# An antibody against a winged helix regulator

The target is a winged helix family transcriptional regulator from Burkholderiales, and the sequence used here may be a single domain of it. The site is one face of a helix, together with the neighbouring loop and strand. The binder is an antibody Fv, made of heavy and light variable domains.

Target sequence: MTDGALKVDFENQRVTVDGRPVDLTPLEWRVVERLAHESGRAVARSEIAQLIGGDAGAASDNAVAVHLYNLRRKLGRHAIETIRGRGFRIRL

Starting antibody: VH: EVQLVQSGAEVKKPGESLKISCKGSGYSFSKYYIGWVRQMPGKGLEWMGIIDPSTSDTRYSPSFQGQVTISADKSITTAYLQWSSLKASDTAMYYCARINFTEFSPLFDLWGQGTLVTVSS VL: DIVMTQTPLSSPVTLGQPASISCRSSQSLQEEDNIYSLSWLQQRPGQPPRLLIYEASNRASGVPDRFSGSGAGTDFTLKISRVEAEDVGVYYCMQDYDFPITFGGGTKVEIK

Predicted structure:
């Protein structure tokens, strides 16, 4: 969906939607950064879980779901697609 | 058995403080959010807010922001709802519920039995 | 806030007959194709609410198949194909598309 033009600035660690800055937590930024780096390709749920969990090991399915829920609210409902059987993909 | 057990009914006067509890058992407490829902006598349901017990991150409904405090102690698998100064209009049944998030929805899939709070002069 | 409007307010039903409850939201609840942020709860007399349906049409664990949910966009329906005595209570729709989470006003199902 292009009506919420999502832009990712890797150097400055910033995200805008329709030119407006979006406040992301550090973990939300890491998830967006990882998805944006693979632009056009799905990132596996297990990889997102490891990213969120960090040194503590893979985050639970519930924690992954919460991060995606919050990100969709901040970035737009269609900004992150679920690719059945593959994982998640960001729409840039 | 997987359950949420809430503290007993309370009879209070306006201006008094109150902290009610919701103890989870039979599941990994810190892996799920806990939500609080109010039901005024003879009325419908109102969402008050949610908490992640693992981080203590909370989100309140605007109607309840600043009116109550939601907290959790994951070491004893318990969530709390707290008032610093009760009003007669706080008279209601209060439910806690476990929230199992899908990537699209918070599912309130397990409910406590409710705590009746009566506030009268 | 998203306003949830339920009809009817009360639904007296003969045992074994169907019941149908409507819920309308003030805006679309669509998350993805065929995924809607709409749940149905049942509250039997003197009991806490119980999750029946999530994402408009999925039955929660342990919910009998006589309960079904349907709908899209802003219009949703809960159907009970054959009402049983244990189905007496108040039914609520709930949206979680946006915070705050909001509920419909409830529909009382009762045996006539």
């Amino acid at each position: 969906m292009t009506d919420g033009a999502l832009k990712v600035d890797f150097e400055n660690q910033r995200v805008t939607v329709d030119g407006r800055p979006v406040d992301l937590t550090p973990l939300e930024w890491r998830v967006v950064e990882r998805l944006a780096h693979e632009s056009g390709r799905a990132v596996a749920r297990s990889e997102i879980a490891q990213l969120i969990g960090g040194d503590a090991g893979a985050a639970s399915d519930n924690a992954v779901a919460v991060h995606l829920y919050n990100l969709r609210r901040k970035l737009g409902r269609h900004a992150i697609e679920t690719i059945r059987g593959r994982g998640f993909r960001i729409r840039l | 058995e997987v359950q949420l057990v809430q503290s007993g009914a309370e009879v209070k006067k306006p201006g008094e403080s109150l902290k009610i509890s919701c103890k989870g058992s039979g599941y990994s407490f810190s892996k799920y959010y806990i939500g609080w829902v109010r039901q005024m006598p003879g009325k419908g349901l109102e969402w008050m807010g949610i908490i992640d017990p693992s981080t203590s991150d909370t989100r309140y409904s605007p109607s309840f922001q600043g009116q109550v405090t939601i907290s959790a102690d994951k070491s004893i698998t318990t969530a709390y709802l707290q008032w610093s100064s009760l009003k007669a209009s706080d008279t209601a049944m209060y439910y806690c519920a476990r929230i199992n998030f899908t990537e699209f929805s918070p599912l309130f899939d397990l409910w406590g039995q409710g705590t009746l709070v009566t506030v009268s002069s | 806030d998203i306003v949830m409007t339920q009809t009817p307010l009360s639904s007296p039903v003969t045992l074994g007959q169907p019941a149908s409850i409507s819920c309308r939201s003030s805006q679309s609840l669509q998350e993805e194709d065929n995924i809607y942020s709409l749940s149905w709860l049942q509250q039997r007399p003197g009991q806490p609410p119980r999750l029946l349906i999530y994402e408009a049409s999925n039955r929660a664990s342990g919910v009998p198949d006589r309960f079904s949910g349907s709908g899209a966009g802003t219009d949703f329906t809960l159907k009970i194909s054959r009402v049983e005595a244990e189905d007496v209570g108040v039914y609520y729709c709930m949206q979680d598309y946006d915070f705050p989470i909001t509920f419909g006003g409830g529909t009382k199902v009762e045996i006539k």

Every structure described here, and every gain, loss or tie, is a computational estimate rather than a measurement. Residues are numbered sequentially along each chain, not by an antibody numbering scheme.

In the starting model, heavy Tyr33, Phe101 and Pro106 and light Phe99 cover the patch formed by target Val66 and Tyr69. Heavy Glu103 forms a salt bridge with target Arg72, while light Glu31 and Asp98 pair with target Arg77. Each design makes one change to the best antibody so far, called the working design, and is compared with it.

## The first and second heavy loops

Q: Does changing heavy tyrosine 33 to phenylalanine undermine what the starting antibody already does well?

A: Yes, it is predicted to weaken binding. Tyr33, in CDR-H1, rests against target Val66. Phenylalanine keeps the ring and lacks only the hydroxyl, which suggests that this group matters. The variant cannot be placed on the target with confidence, however, so its contacts offer no explanation. Tyrosine stays.

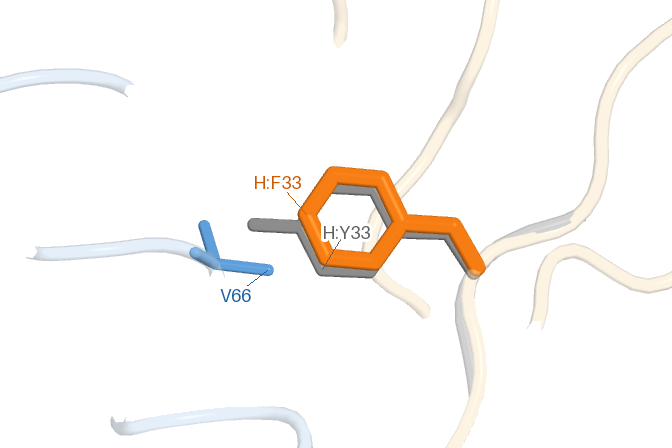
Heavy tyrosine 33 to phenylalanine, laid onto the earlier pose beside target Val66, with the old side chain gray, the new one orange and the target blue. Only one of the repeated predictions is pictured each time, with dashes for its possible hydrogen bonds; the text counts only contacts that most of the models share.

Q: What is the binding outcome of changing heavy lysine 31 to glutamate?

A: A predicted improvement, and this becomes the working design. Either residue at this CDR-H1 position hydrogen-bonds to target Asn62 through its backbone. Elsewhere, heavy Tyr32 now meets target Asn62, heavy Phe101 meets target Ala65, and light Glu31 leans on target Arg77, while light Asp96 loses a backbone hydrogen bond to target Tyr69. An acid may suit this arginine-rich site better than a base, although it makes no salt bridge of its own.

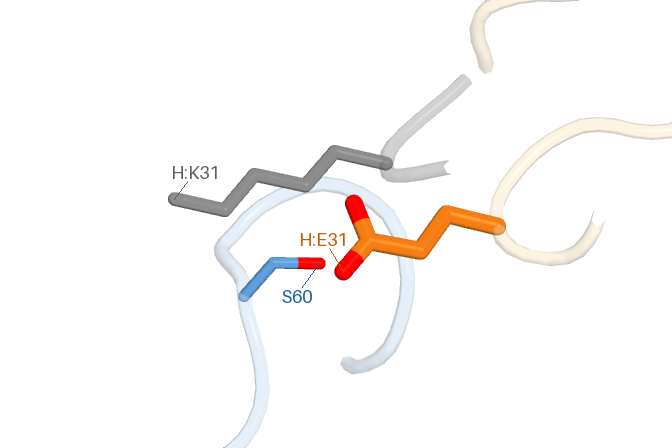
Heavy lysine 31 to glutamate, with target Ser60.

Q: Is heavy arginine 59 to aspartate a gain or a loss for binding?

A: A loss, by prediction, so arginine stays. Arg59, in CDR-H2, has no consistent contact with the target, and the variant yields no reliable bound arrangement, leaving the cause unclear. Swapping a base for an acid evidently does not help everywhere.

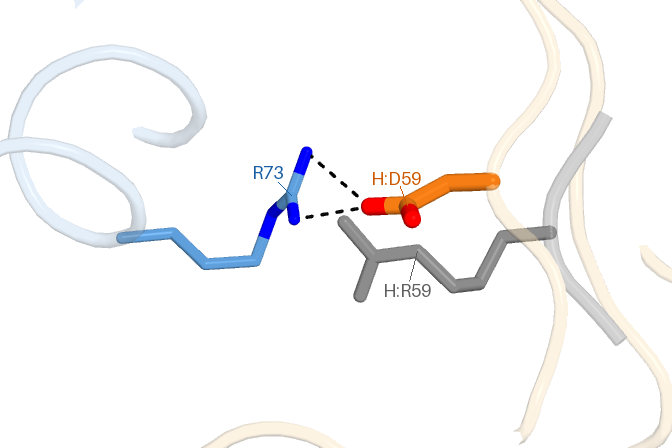
Heavy arginine 59 to aspartate, with target Arg73.

## The first light loop and the target strand

Q: Does light glutamate 32 to glutamine make a better or a worse binder?

A: A better one in the model, and the change is carried forward. Glu32, in CDR-L1, only grazes target His78. Glutamine settles against target Glu81 and Thr82 and hydrogen-bonds to the Thr82 backbone, though light Glu31 gives up its packing against target Arg77. The neutral amide can donate a hydrogen bond, and it probably also avoids the repulsion an acid would feel beside target Glu81.

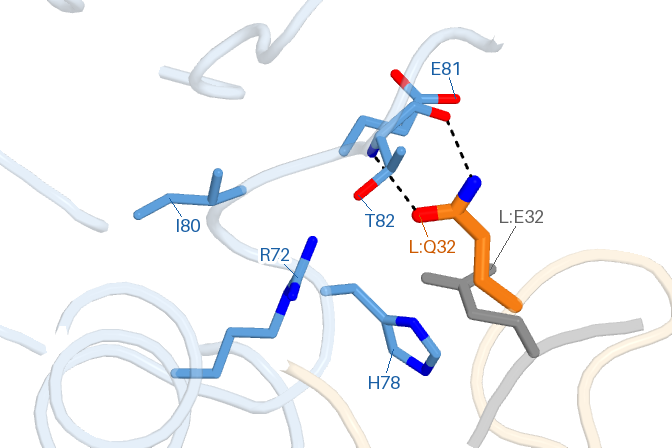
Light glutamate 32 to glutamine, with target Arg72, His78, Ile80, Glu81 and Thr82.

## The heavy loops along the target helix

Q: Does heavy serine 105 to threonine undermine the working design?

A: Yes, predicted binding falls, and serine stays. Both residues at this CDR-H3 position merely brush target Tyr69, so the contacts do not explain the loss. Threonine's extra methyl may fit the loop's shape less well.

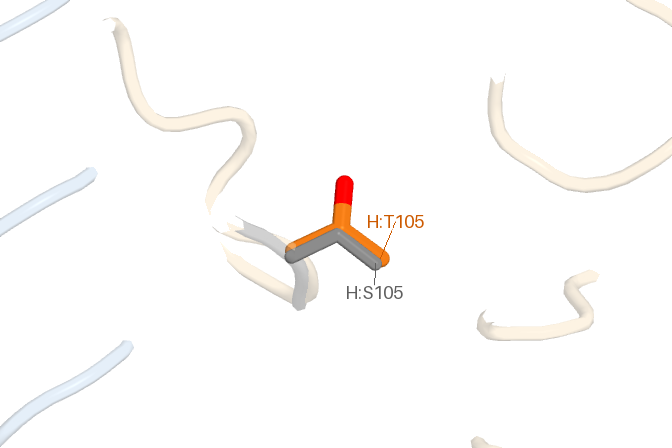
Heavy serine 105 to threonine, with no target residue near enough to draw.

Q: What happens to binding with heavy asparagine 100 to leucine?

A: No meaningful shift is predicted. Asn100, in CDR-H3, hardly reaches target Asn62, whereas leucine lies against it. A nonpolar group may gain little from touching a polar amide. The working design keeps asparagine.

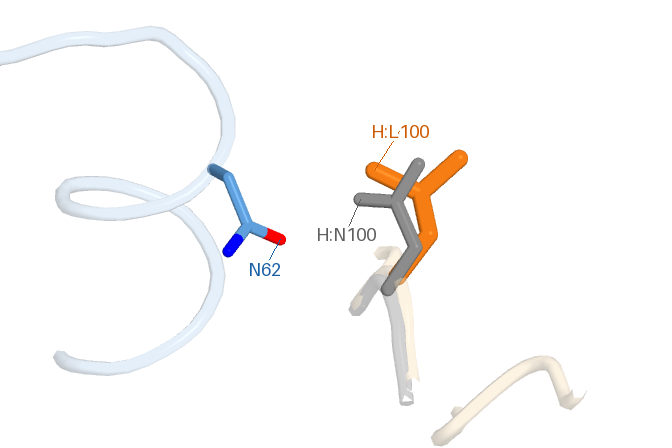
Heavy asparagine 100 to leucine, with target Asn62.

Q: Would you call heavy tyrosine 32 to leucine a gain or a loss?

A: Seemingly neither, as the prediction is a wash. Leucine rests on target Asn62 as tyrosine does, which suggests that this CDR-H1 contact does not require an aromatic ring. Tyrosine is retained.

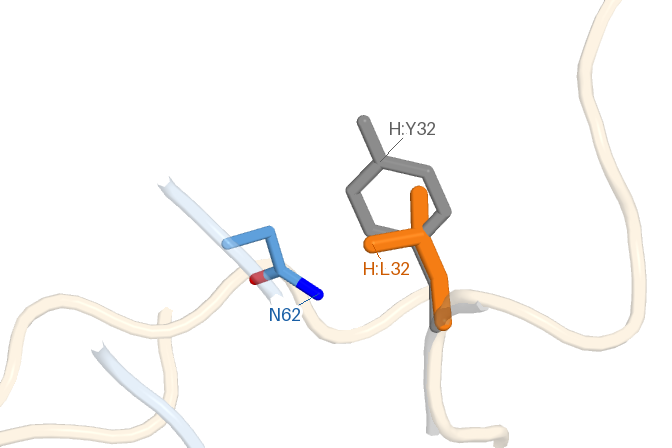
Heavy tyrosine 32 to leucine, with target Asn62.

Q: Does heavy proline 106 to methionine turn this into a better or a worse binder?

A: A better predicted binder, which becomes the working design. Both residues pack against target Tyr69 from CDR-H3, but methionine is longer and more flexible and may fit the ring more closely.

The surroundings shift too. Light Glu31 gains a salt bridge to target Arg73, and light Asp96 gains backbone and side-chain hydrogen bonds to target Tyr69. Heavy Arg59 is no longer close to the like charge of target Arg73. Hydrogen bonds are lost between heavy Tyr33 and target Asn70 and between light Tyr97 and target Arg77. The benefit may therefore come partly from a resettling of the wider interface.

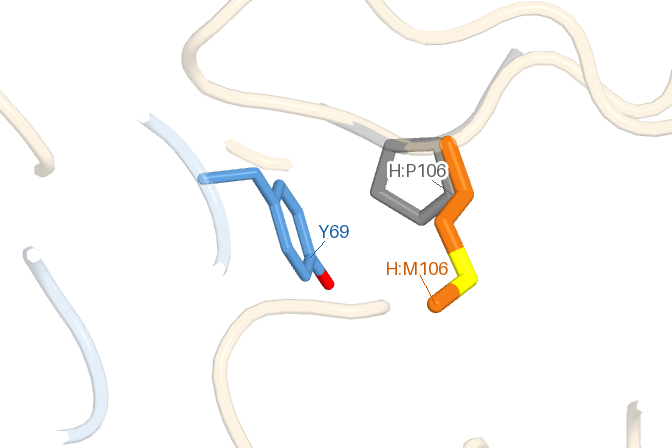
Heavy proline 106 to methionine, with target Tyr69.

Q: Does heavy glutamate 103 to lysine undermine what the working design does well?

A: Yes, and the predicted loss is large. Glu103, in CDR-H3, forms a salt bridge with target Arg72, a hydrogen bond with Thr82 and a backbone-to-backbone bond with Tyr69, while packing against Leu68 and Thr82. Lysine keeps the packing and reaches target Phe88, but those polar links give way to a backbone hydrogen bond to Arg72. Heavy Tyr33 regains its bond to target Asn70. Putting a positive charge where an acid paired with arginine is the likely cost, and glutamate stays.

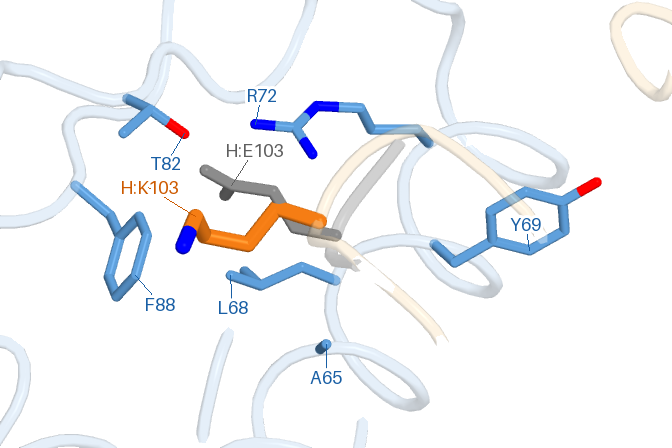
Heavy glutamate 103 to lysine, with target Ala65, Leu68, Tyr69, Arg72, Thr82 and Phe88.

Q: What is the outcome of heavy glutamate 103 to tryptophan?

A: A reduction in predicted binding, so glutamate stays again. Tryptophan spreads over target Arg45, Asp61, Val64, Ala65, Leu68, Thr82 and Phe88, with a backbone hydrogen bond to Arg72, and heavy Phe104 now touches target Thr82. Yet the salt bridge and glutamate's hydrogen bonds disappear, as does the side-chain bond from light Asp96 to target Tyr69. Broader packing apparently cannot replace well-matched polar chemistry here.

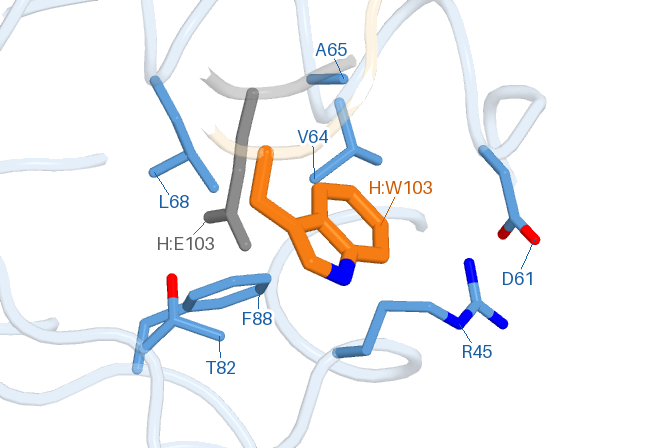
Heavy glutamate 103 to tryptophan, with target Arg45, Asp61, Val64, Ala65, Leu68, Thr82 and Phe88.

Q: With heavy Met106 now in place, is heavy asparagine 100 to leucine a gain or a loss?

A: Neither, according to the prediction, and it is not adopted. Leucine again turns a glancing touch on target Asn62 into packing, but heavy Tyr32 loses its contact with that residue. One contact may simply be standing in for the other.

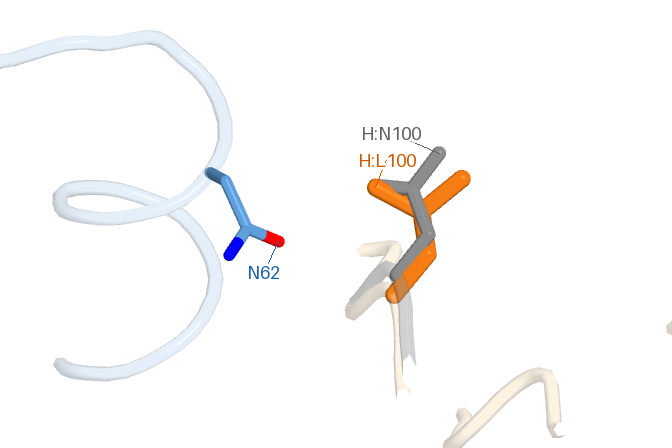
Heavy asparagine 100 to leucine, beside target Asn62.

Q: Does heavy methionine 106 to valine give a better or a worse binder?

A: A worse one in the model, so methionine stays. Valine still touches target Tyr69, while heavy Glu103 adds packing against target Ala65 and light Tyr97 recovers a hydrogen bond to target Arg77. Since proline and valine both trail methionine, reach and flexibility seem to matter beyond nonpolar character alone.

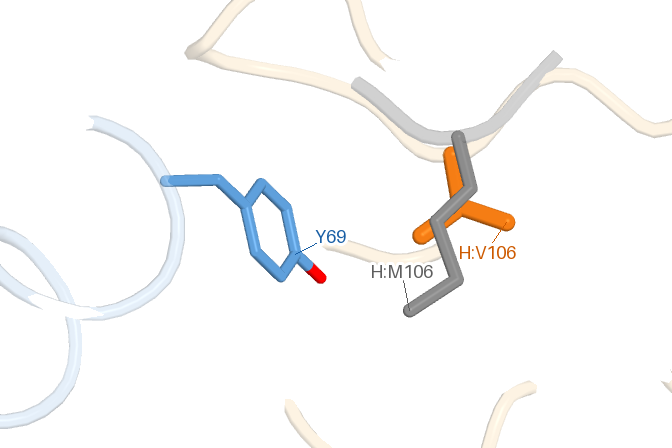
Heavy methionine 106 to valine, with target Tyr69.

## The second heavy loop and the third light loop

Q: Does heavy threonine 55 to asparagine undermine the working design?

A: No, it is predicted to keep pace. Neither residue at this CDR-H2 position holds a lasting contact with the target, which fits the neutral result. Threonine remains.

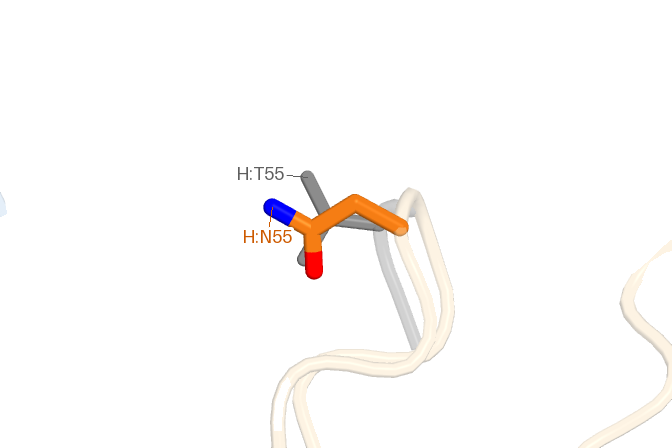
Heavy threonine 55 to asparagine, with no target residue close enough to show.

Q: What does light aspartate 96 to proline do to binding?

A: It lowers predicted binding and is set aside. Asp96, in CDR-L3, hydrogen-bonds through its backbone to target Tyr69 and Arg73, and through its side chain to Tyr69. Proline keeps only the backbone bond to Tyr69. Its ring offers no polar partner and may also constrain the loop unfavorably.

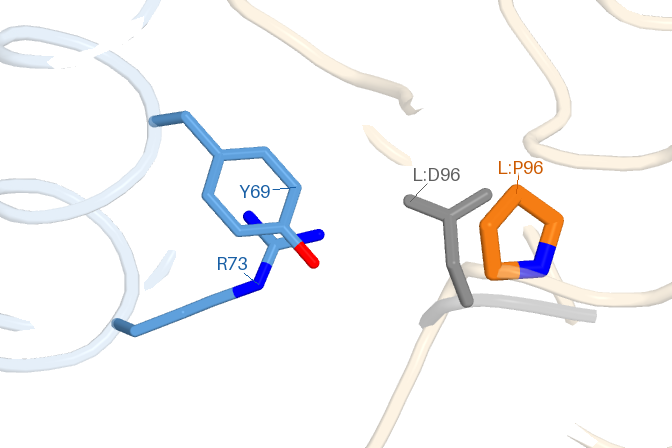
Light aspartate 96 to proline, with target Tyr69 and Arg73.

## Around target Val66 and the arginines

Q: Is heavy tyrosine 33 to valine a gain or a loss, in your view?

A: A predicted loss, and tyrosine stays. Tyrosine lies against target Val66, whereas valine makes no consistent contact, probably because it is too short. Together with the phenylalanine result, this suggests that the position uses both the ring's reach and its hydroxyl.

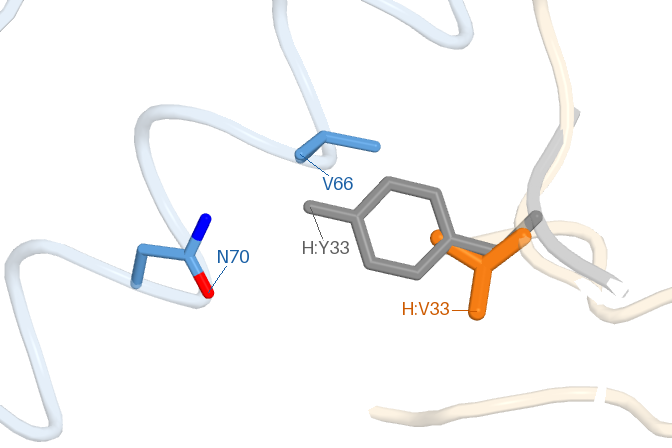
Heavy tyrosine 33 to valine, with target Val66 and Asn70.

Q: Is the binder better or worse after heavy phenylalanine 104 to glutamine?

A: Worse, by prediction, so phenylalanine stays. Its ring lies against target Arg72, a favorable pairing of an aromatic group with a cation. Glutamine instead makes a backbone hydrogen bond to target Arg73. Meanwhile heavy Glu103 loses its salt bridge to target Arg72 and both its hydrogen bond and packing with Thr82. The ring may thus help keep its CDR-H3 neighbour aligned with the target.

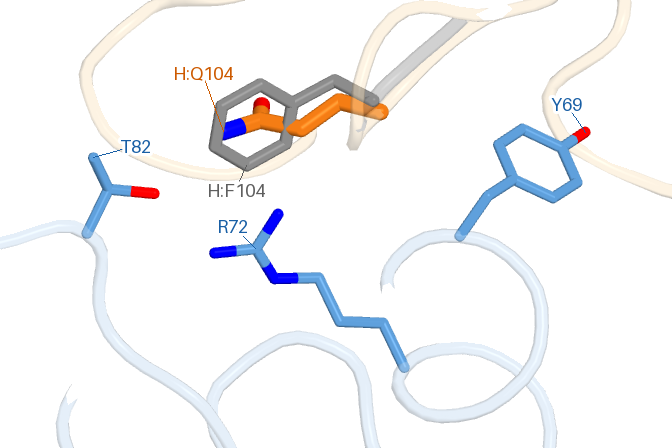
Heavy phenylalanine 104 to glutamine, with target Tyr69, Arg72 and Thr82.

Q: Does light glutamate 31 to glycine undermine the working design's hold on the target?

A: Yes, the computed binding is weaker, and glutamate stays. Glu31, in CDR-L1, forms salt bridges with target Arg73 and Arg77, while glycine has no stable contact. Backbone bonds from heavy Glu103 to target Tyr69 and from light Asp96 to target Arg73 also vanish, and heavy Arg59 comes near the like charge of Arg73. Light Asp98 picks up a salt bridge to target Arg73 and heavy Tyr33 bonds to target Asn70, but these apparently do not compensate.

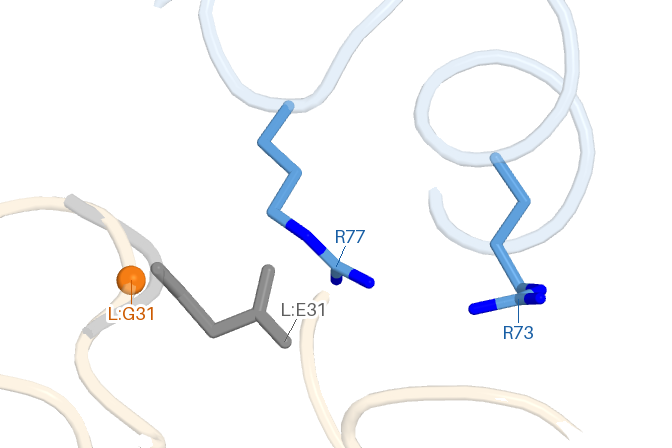
Light glutamate 31 to glycine, with target Arg73 and Arg77.

## The whole interface

The best design overall carries heavy lysine 31 to glutamate, light glutamate 32 to glutamine and heavy proline 106 to methionine. It is predicted to bind far better than the starting antibody, with moderate confidence in the modelled interface.

Final antibody: VH: EVQLVQSGAEVKKPGESLKISCKGSGYSFSEYYIGWVRQMPGKGLEWMGIIDPSTSDTRYSPSFQGQVTISADKSITTAYLQWSSLKASDTAMYYCARINFTEFSMLFDLWGQGTLVTVSS VL: DIVMTQTPLSSPVTLGQPASISCRSSQSLQEQDNIYSLSWLQQRPGQPPRLLIYEASNRASGVPDRFSGSGAGTDFTLKISRVEAEDVGVYYCMQDYDFPITFGGGTKVEIK

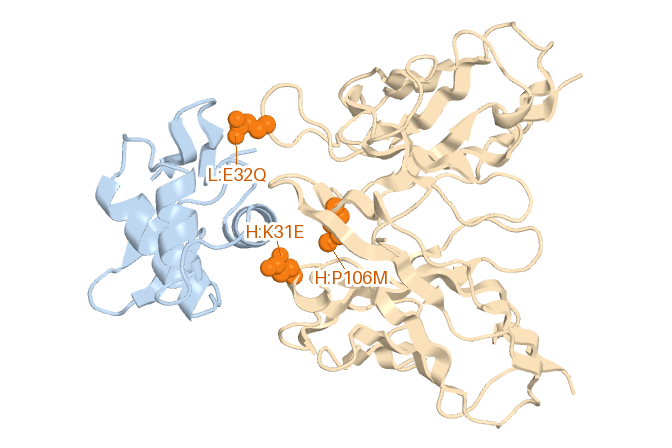
The whole final complex, with the target pale blue, the antibody pale orange and the side chains that differ from the start as orange spheres.

The predictions favor acids placed against the target's arginines: heavy Glu103 at Arg72, and light Glu31 at Arg73 and Arg77. Glutamate is also preferred to lysine at heavy 31. Beside target Glu81 and Thr82, however, the preference is for a neutral hydrogen-bond donor, light Gln32.

Along the helix, they favor heavy Tyr33 on target Val66, the aromatic heavy Phe104 on target Arg72, and the long, flexible heavy Met106 on target Tyr69, with light Asp96 as that tyrosine's polar partner. Heavy Phe101 and light Tyr97 and Asp98 also form part of the interface, though no design tests them. The replacements tried at heavy 32, 55 and 100 make little difference.

Above all, the predictions argue against a positive charge at heavy 103. They also disfavor trading that acid for bulk, trimming heavy Tyr33 or Met106, removing the ring of heavy Phe104 or the acid of light Glu31, and placing proline at light 96, threonine at heavy 105 or aspartate at heavy 59. In these models the target rewards side chains matched to their local partners more than added contact or negative charge alone.